Designing a minibinder against a plant bHLH ACT-like domain

The target was a plant bHLH transcription factor ACT-like domain-containing protein from Mesangiospermae.

Target sequence: MQVSVSSVELEKKRGFRINVSMEKSQPELLTSVLEAFEELGLDVLDADVSCADDTAFRLEALGSSQSEAAERSVDEQMVRHAVLQAIKKCMDGSSI

Starting binder, 63 residues: NNDGEDEQYQKLLKILDRLLEKLEKKQKGDRNASKEARAKRAKQFKAFLKKLLKAFKKIAKQQ

Backbone model:
């Protein structure tokens, strides 16, 4: 499982490029990551999702801050942690 | 279970609807964008949404 985040500038707004790579895919991954972006106050501008070898999951997303207040409160580490937590909940969802 | 997959599909549709509404609100507020530029952005965004739906269905079939 690999999650990387880098900062980008999108039309004078702070944005992030998010890359997710996993060996096992499942439907909950896509919805959980998108929800994490909404909780962080990020607008998803574009995303590419692929499944290599029928099992791998890869997502590259481009998100921007919704407001100047969100720009001041969100950084790369926060985005990475939120995405990781969303993925971990999907992977641990079948446990008690 | 099949009910869980249908729930995730409906959840995805709701998320995509919210993303589209946000785009439309942003384009309404952009006075500098021409009607043609707005139409192109909307077309590109709808194509992006279709890619997400296709990817979801492919992942769900593998399960």
């Amino acid at each position: 499982m690999q999650v990387s985040v880098s900062s980008v500038e999108l039309e004078k707004k702070r944005g992030f490029r998010i890359n997710v790579s996993m060996e096992k895919s499942q439907p909950e991954l896509l919805t959980s990551v998108l929800e994490a972006f909404e909780e962080l106050g990020l607008d998803v501008l574009d995303a590419d999702v692929s499944c290599a070898d029928d099992t791998a999951f890869r997502l590259e997303a481009l998100g921007s801050s919704q407001s100047e207040a969100a720009e001041r409160s969100v950084d790369e580490q926060m985005v990475r942690h939120a995405v990781l937590q969303a993925i971990k909940k999907c992977m641990d969802g079948s446990s008690i | 279970n099949n009910d869980g997959e249908d729930e995730q599909y409906q959840k995805l549709l709701k998320i995509l609807d919210r993303l589209l509404e946000k785009l439309e609100k942003k384009q309404k507020g952009d006075r500098n964008a021409s009607k043609e530029a707005r139409a192109k952005r909307a077309k590109q965004f709808k194509a992006f949404l279709k890619k997400l739906l296709k990817a979801f269905k492919k992942i769900a079939k593998q399960q």

Every structure and outcome described here was computed, and none was measured.

The first step combined I15Y, K51Y and Q63Y, and scored far below the starting design. Ile15, in the binder's first helix, had rested against Thr31, Leu34 and Glu35 on a target helix. Lys51, in the second helix, had formed a salt bridge with target Asp48, while the terminal Gln63 had hydrogen-bonded to the backbone of target Ser25. The variant could not be placed reliably on the target, so the damage could not be traced to any one tyrosine. The starting design remained the incumbent, the best design so far.

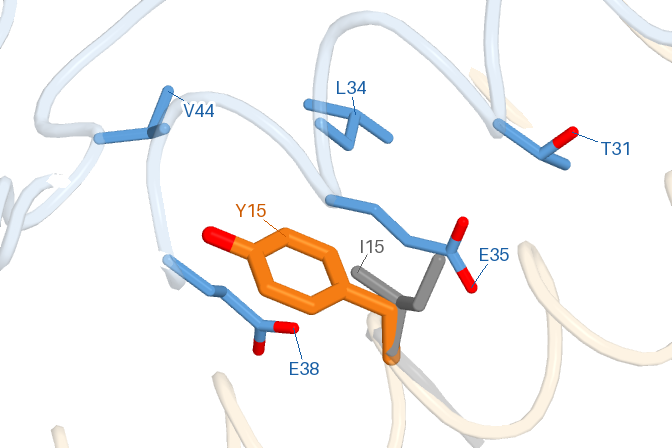
I15Y overlaid on the starting pose, with the old side chain in gray, the new one in orange, and target Thr31, Leu34, Glu35, Glu38 and Val44 in blue. The close-ups each come from a single predicted structure, whose polar contacts are dashed; the text counts only contacts that most of the models share.

Step 2, K22R, was predicted to be beneficial. Lys22 in the first helix had only grazed target Glu38, Asp43 and Gln66, whereas arginine formed salt bridges with both acids and lay against Gln66. Its broad guanidinium group probably spanned the acids more easily than a lysine amine could. Nearby, binder Leu19 and Leu23 gained contact with target Asp43, and the variant became the incumbent.

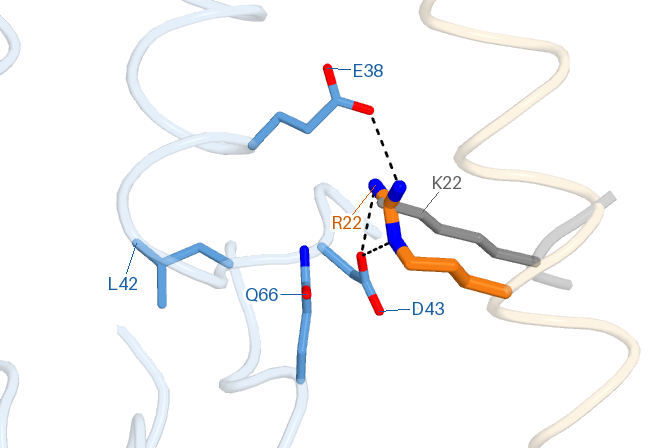
K22R beside target Glu38, Leu42, Asp43 and Gln66.

With R18Q, R22L and K26E in step 3, predicted binding was far weaker. These first-helix positions had supplied salt bridges to target Glu38 and Asp43. No dependable bound structure emerged, but removing a row of positive charges and adding a negative one plausibly spoiled the match to that acidic patch. All three substitutions were discarded.

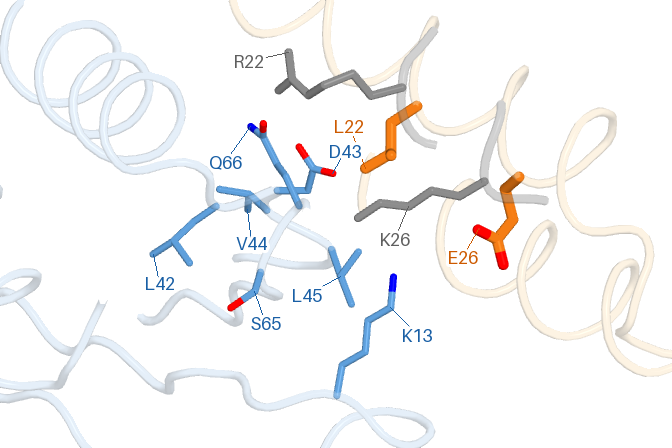
R22L and K26E overlaid on the incumbent's pose, near target Lys13, Asp43, Leu45, Ser65 and Gln66.

Step 4 introduced L12H, I15H and L52Y, and scored far below the incumbent, which stayed in place. Binder Leu12 had lightly brushed target Thr31 and Leu34, Ile15 had sat against both, and Leu52 in the second helix had met target Leu30. Polar rings may have suited this largely hydrophobic surface poorly, although the variant's placement was too uncertain to show how.

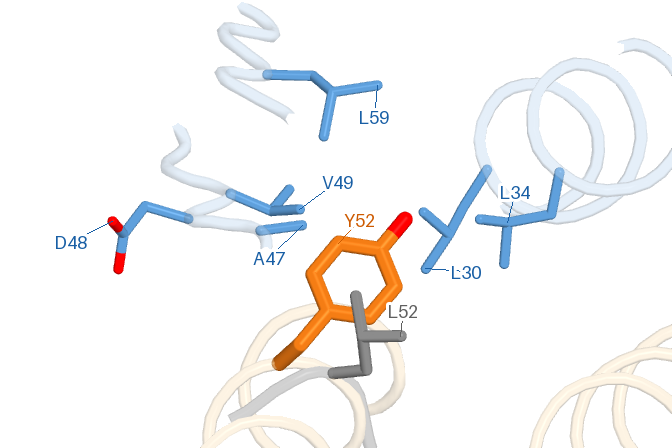
L52Y overlaid on the incumbent's pose, among target Leu30, Leu34, Ala47, Val49 and Leu59.

E24K, in step 5, was predicted to be neutral and was not kept. Neither glutamate nor lysine at this first-helix position made lasting contact with the target, which probably explains why even a charge reversal mattered so little.

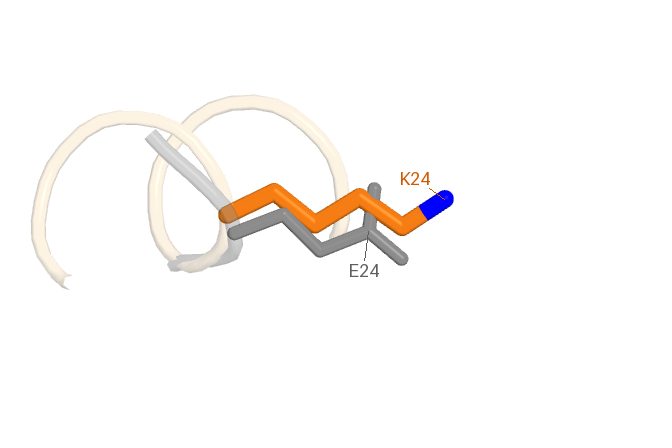
E24K, with no target residue near enough to be drawn.

Step 6 paired K11E with L19I and was predicted to be deleterious, so the pair was dropped. Binder Lys11 had formed a salt bridge with target Glu35, and glutamate put a like charge there instead. Farther along the first helix, Leu19 had leaned on target Asp43 and Val44, which isoleucine scarcely reached. Binder Lys26 also lost its salt bridge to Asp43. Repulsion, looser packing or both could have been responsible.

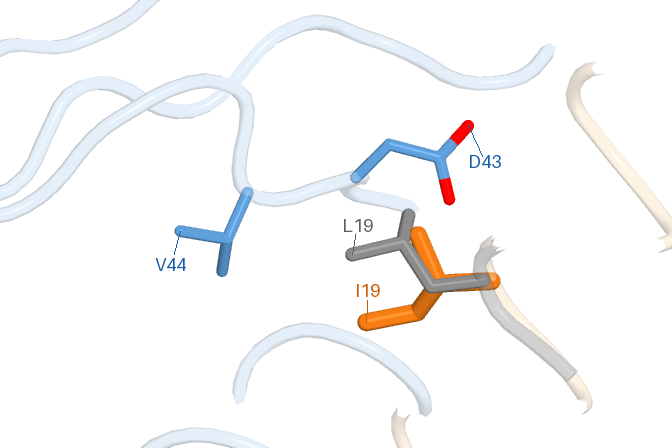
L19I next to target Asp43 and Val44.

In step 7, F48M scored about level with the incumbent. Phe48 in the second helix had covered the target strand from Val44 to Ala47, and methionine retained all of those contacts except Leu45. Elsewhere, binder Leu12 reached target Leu30, while Arg22 lost its bridge to target Glu38. A flexible hydrophobic chain seemed an adequate stand-in for the ring, but the incumbent was unchanged.

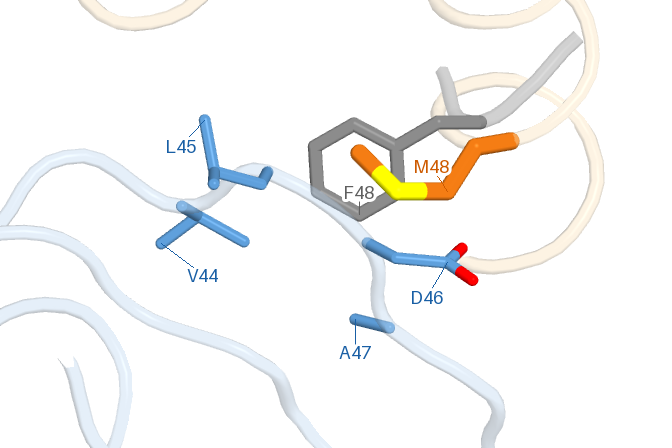
F48M along target Val44, Leu45, Asp46 and Ala47.

Predicted binding was weaker with F56L in step 8. Phe56, also in the second helix, had touched target Pro27 and Leu30, but leucine reached only Pro27. Binder Lys26 also lost a hydrogen bond to the backbone of target Ser65. The smaller side chain probably left the space beside Leu30 underfilled, and phenylalanine stayed.

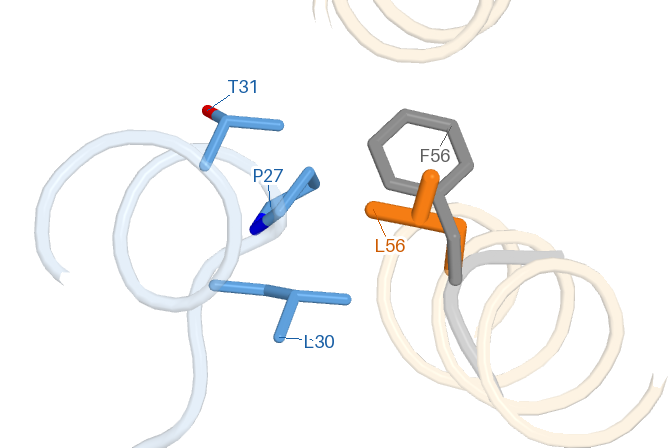
F56L facing target Pro27, Leu30 and Thr31.

Step 9 brought together K11Y, L23I and A60R, with a neutral predicted effect. Binder Tyr11 replaced the salt bridge to target Glu35 with a hydrogen bond and also lay against Thr31. Ile23 kept contact with target Asp43 but lost Leu45, while Arg60, near the end of the second helix, settled against target Pro27. Gains and losses may have cancelled, and none of the substitutions was carried forward.

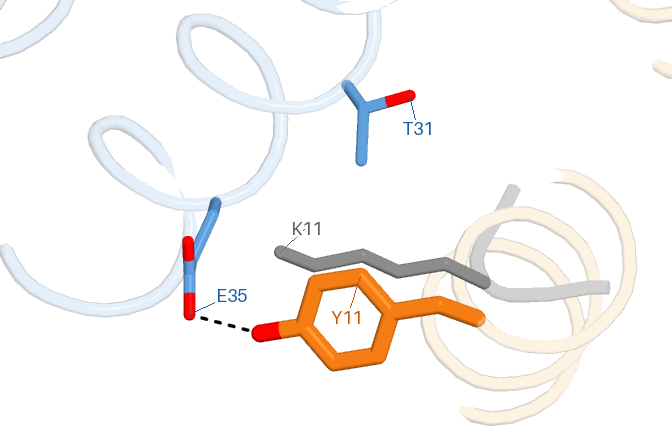
K11Y with target Thr31 and Glu35.

F56L and A60K, in step 10, scored below the incumbent and were set aside. Binder Leu56 again missed target Leu30, and Lys60 found no stable partner where alanine had just skimmed target Pro27. Since F56L had been deleterious alone, it was the likelier cause.

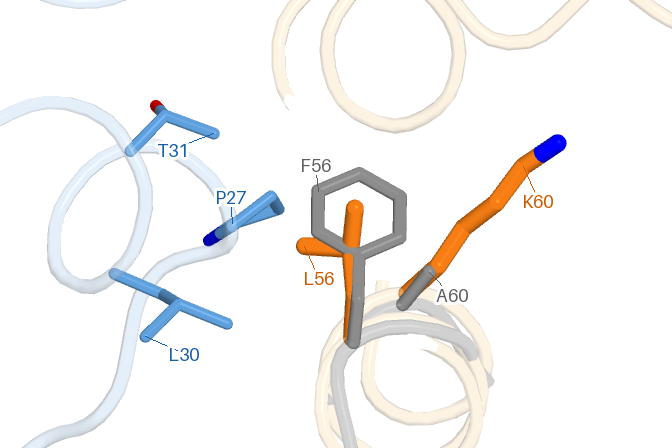
F56L and A60K near target Pro27, Leu30 and Thr31.

Step 11, I15W with R41Y, left predicted binding about the same. Binder Trp15 spread over target Leu34, Glu35, Glu38 and Val44 and hydrogen-bonded to the Leu34 backbone, so there was evidently room for a large ring. In the second helix, Arg41 had formed a salt bridge with target Glu11, whereas tyrosine made no persistent contact. One substitution may have offset the other, but neither was tested alone, and neither was kept.

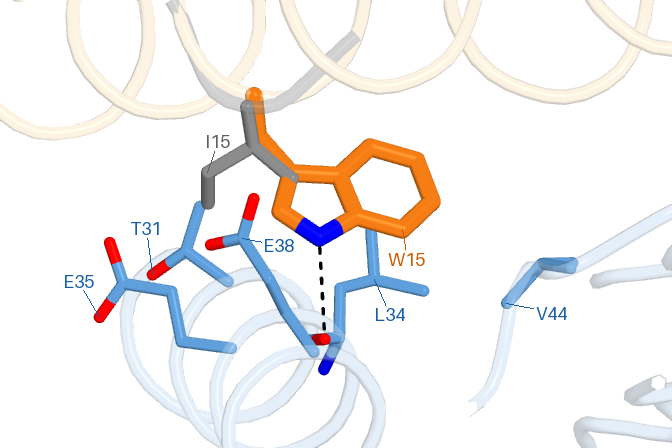
I15W among target Thr31, Leu34, Glu35, Glu38 and Val44.

Step 12 combined F48A and I59H and was predicted to be deleterious. Binder Ala48 still touched target Leu45 and Asp46 but no longer reached Val44 or Ala47. Ile59, late in the second helix, had nestled among target Ser25, Gln26, Pro27, Cys51 and Phe57, and histidine retained only Cys51. Lost hydrophobic packing at either site could explain the result, and the incumbent held.

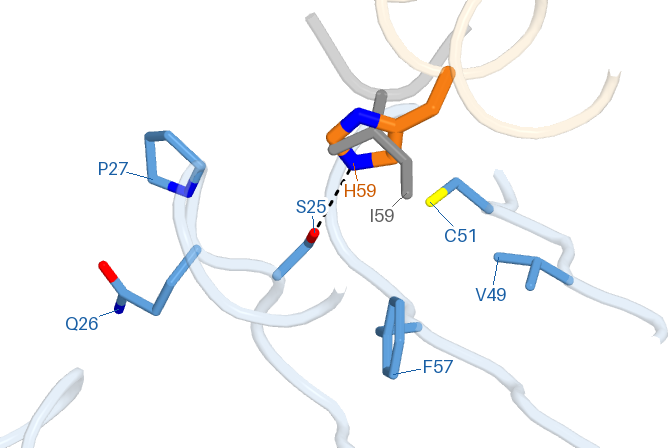
I59H with target Ser25, Gln26, Pro27, Val49, Cys51 and Phe57.

L19M, F48M and K51R, in step 13, scored above the incumbent and were all adopted. Binder Met19 touched target Val44, Met48 lay on target Asp46 and Ala47, and Arg51 preserved the salt bridges that lysine had made with target Asp46 and Asp48. These residues gained no new partners, and contacts elsewhere were both gained and lost, so the contacts offered no clear explanation. F48M had been neutral alone, which suggested that the benefit came from the other substitutions or from the combination.

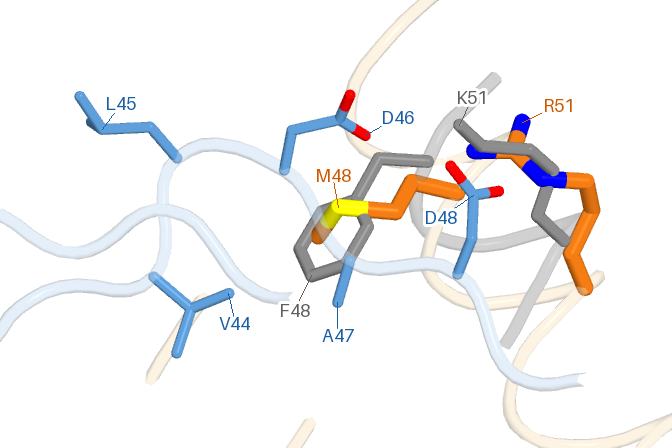
F48M and K51R along target Val44, Leu45, Asp46, Ala47 and Asp48.

In step 14, N2P and A60V made predicted binding stronger, giving a new incumbent. Position 2, at the start of the first helix, had no regular contact with the target before or after. Binder Ala60 had by now come to rest on target Pro27, and valine kept that contact, perhaps covering the ring more fully. Binder Gln8 also regained a hydrogen bond to target Thr31, and Leu12 met target Leu30. The contributions of the two substitutions could not be separated.

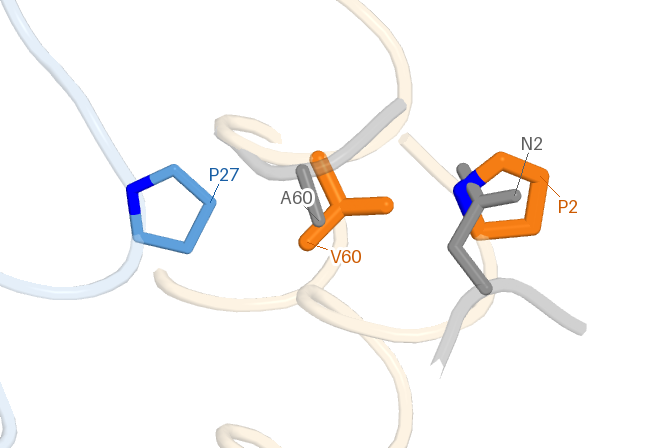
A60V and N2P, shown with target Pro27.

Step 15 tried L12F, L52V and I59Q, which scored far below the incumbent and were rejected. Binder Phe12 added target Leu34 to its contacts, and position 52 was only marginally involved with either side chain. Gln59 hydrogen-bonded to target Ser25 and still touched Phe57, but gave up Gln26, Pro27 and Cys51. As in step 12, a more polar replacement for Ile59 was a reasonable suspect, though it was never isolated.

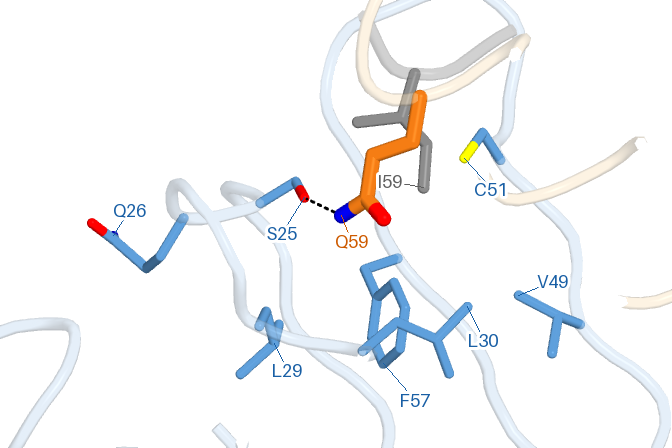
I59Q among target Ser25, Gln26, Leu30, Val49, Cys51 and Phe57.

N1S and G29A, in step 16, were predicted to be beneficial and were retained. Neither the binder's N-terminal residue nor position 29 in the first helix engaged the target consistently, so contacts did not account for the gain. Alanine generally favors a helix more than glycine does, which makes a steadier binder fold one possibility.

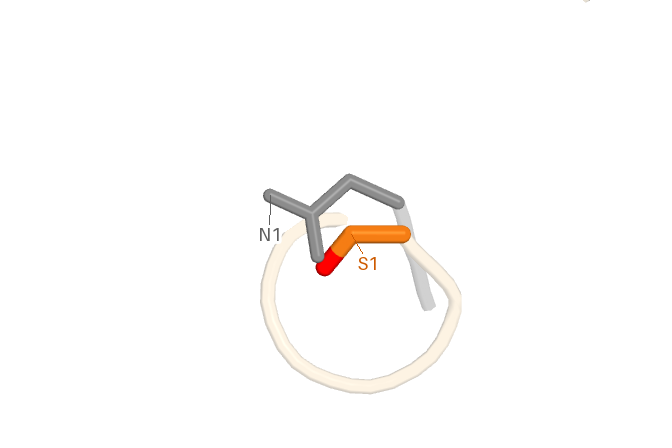
N1S, with no target residue within drawing range.

The best design overall came from step 16 and scored far above the start, with a confidently predicted interface. It carried N1S, N2P, L19M, K22R, G29A, F48M, K51R and A60V.

Final sequence: SPDGEDEQYQKLLKILDRMLERLEKKQKADRNASKEARAKRAKQFKAMLKRLLKAFKKIVKQQ

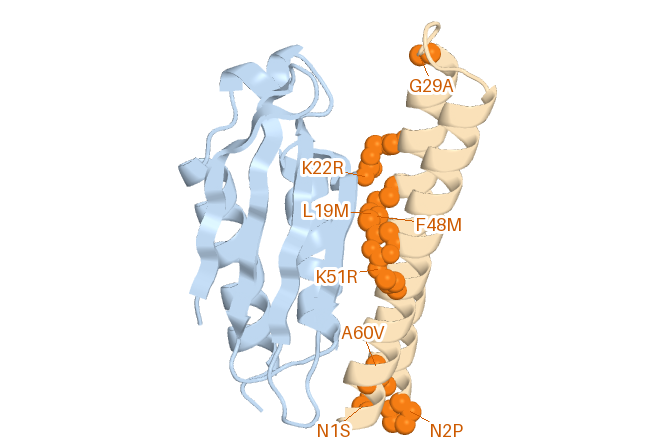
The whole final complex, with the target in pale blue, the binder in pale orange and the side chains that differ from the start as orange spheres.

The predictions favored a binder that met this target's acidic residues with positive charge. On the first helix, Lys11 paired with target Glu35, while Arg18, Arg22 and Lys26 served target Glu38 and Asp43. On the second, Arg51 paired with target Asp46 and Asp48. Arginine at position 22 had the cleanest support, as the only substitution predicted to help by itself.

They also favored well-fitted hydrophobic side chains. Binder Leu12 and Ile15 covered the target helix around Leu30, Thr31 and Leu34, beside the hydrogen bond from binder Gln8 to Thr31. Met19, Met48 and Ala55 lined the target strand from Val44 to Val49, with phenylalanine about as good as methionine at position 48. Phe56, Ile59 and Val60 gathered around target Pro27, and Ile59 also reached target Cys51 and Phe57.

The clearest single thing to avoid was shrinking binder Phe56 to leucine. On the less direct evidence of combined substitutions, the predictions also disfavored removing the first helix's row of positive charges, placing an acid opposite target Glu35, cutting position 48 down to alanine, and making Ile59 or the Leu12, Ile15 and Leu52 group more polar.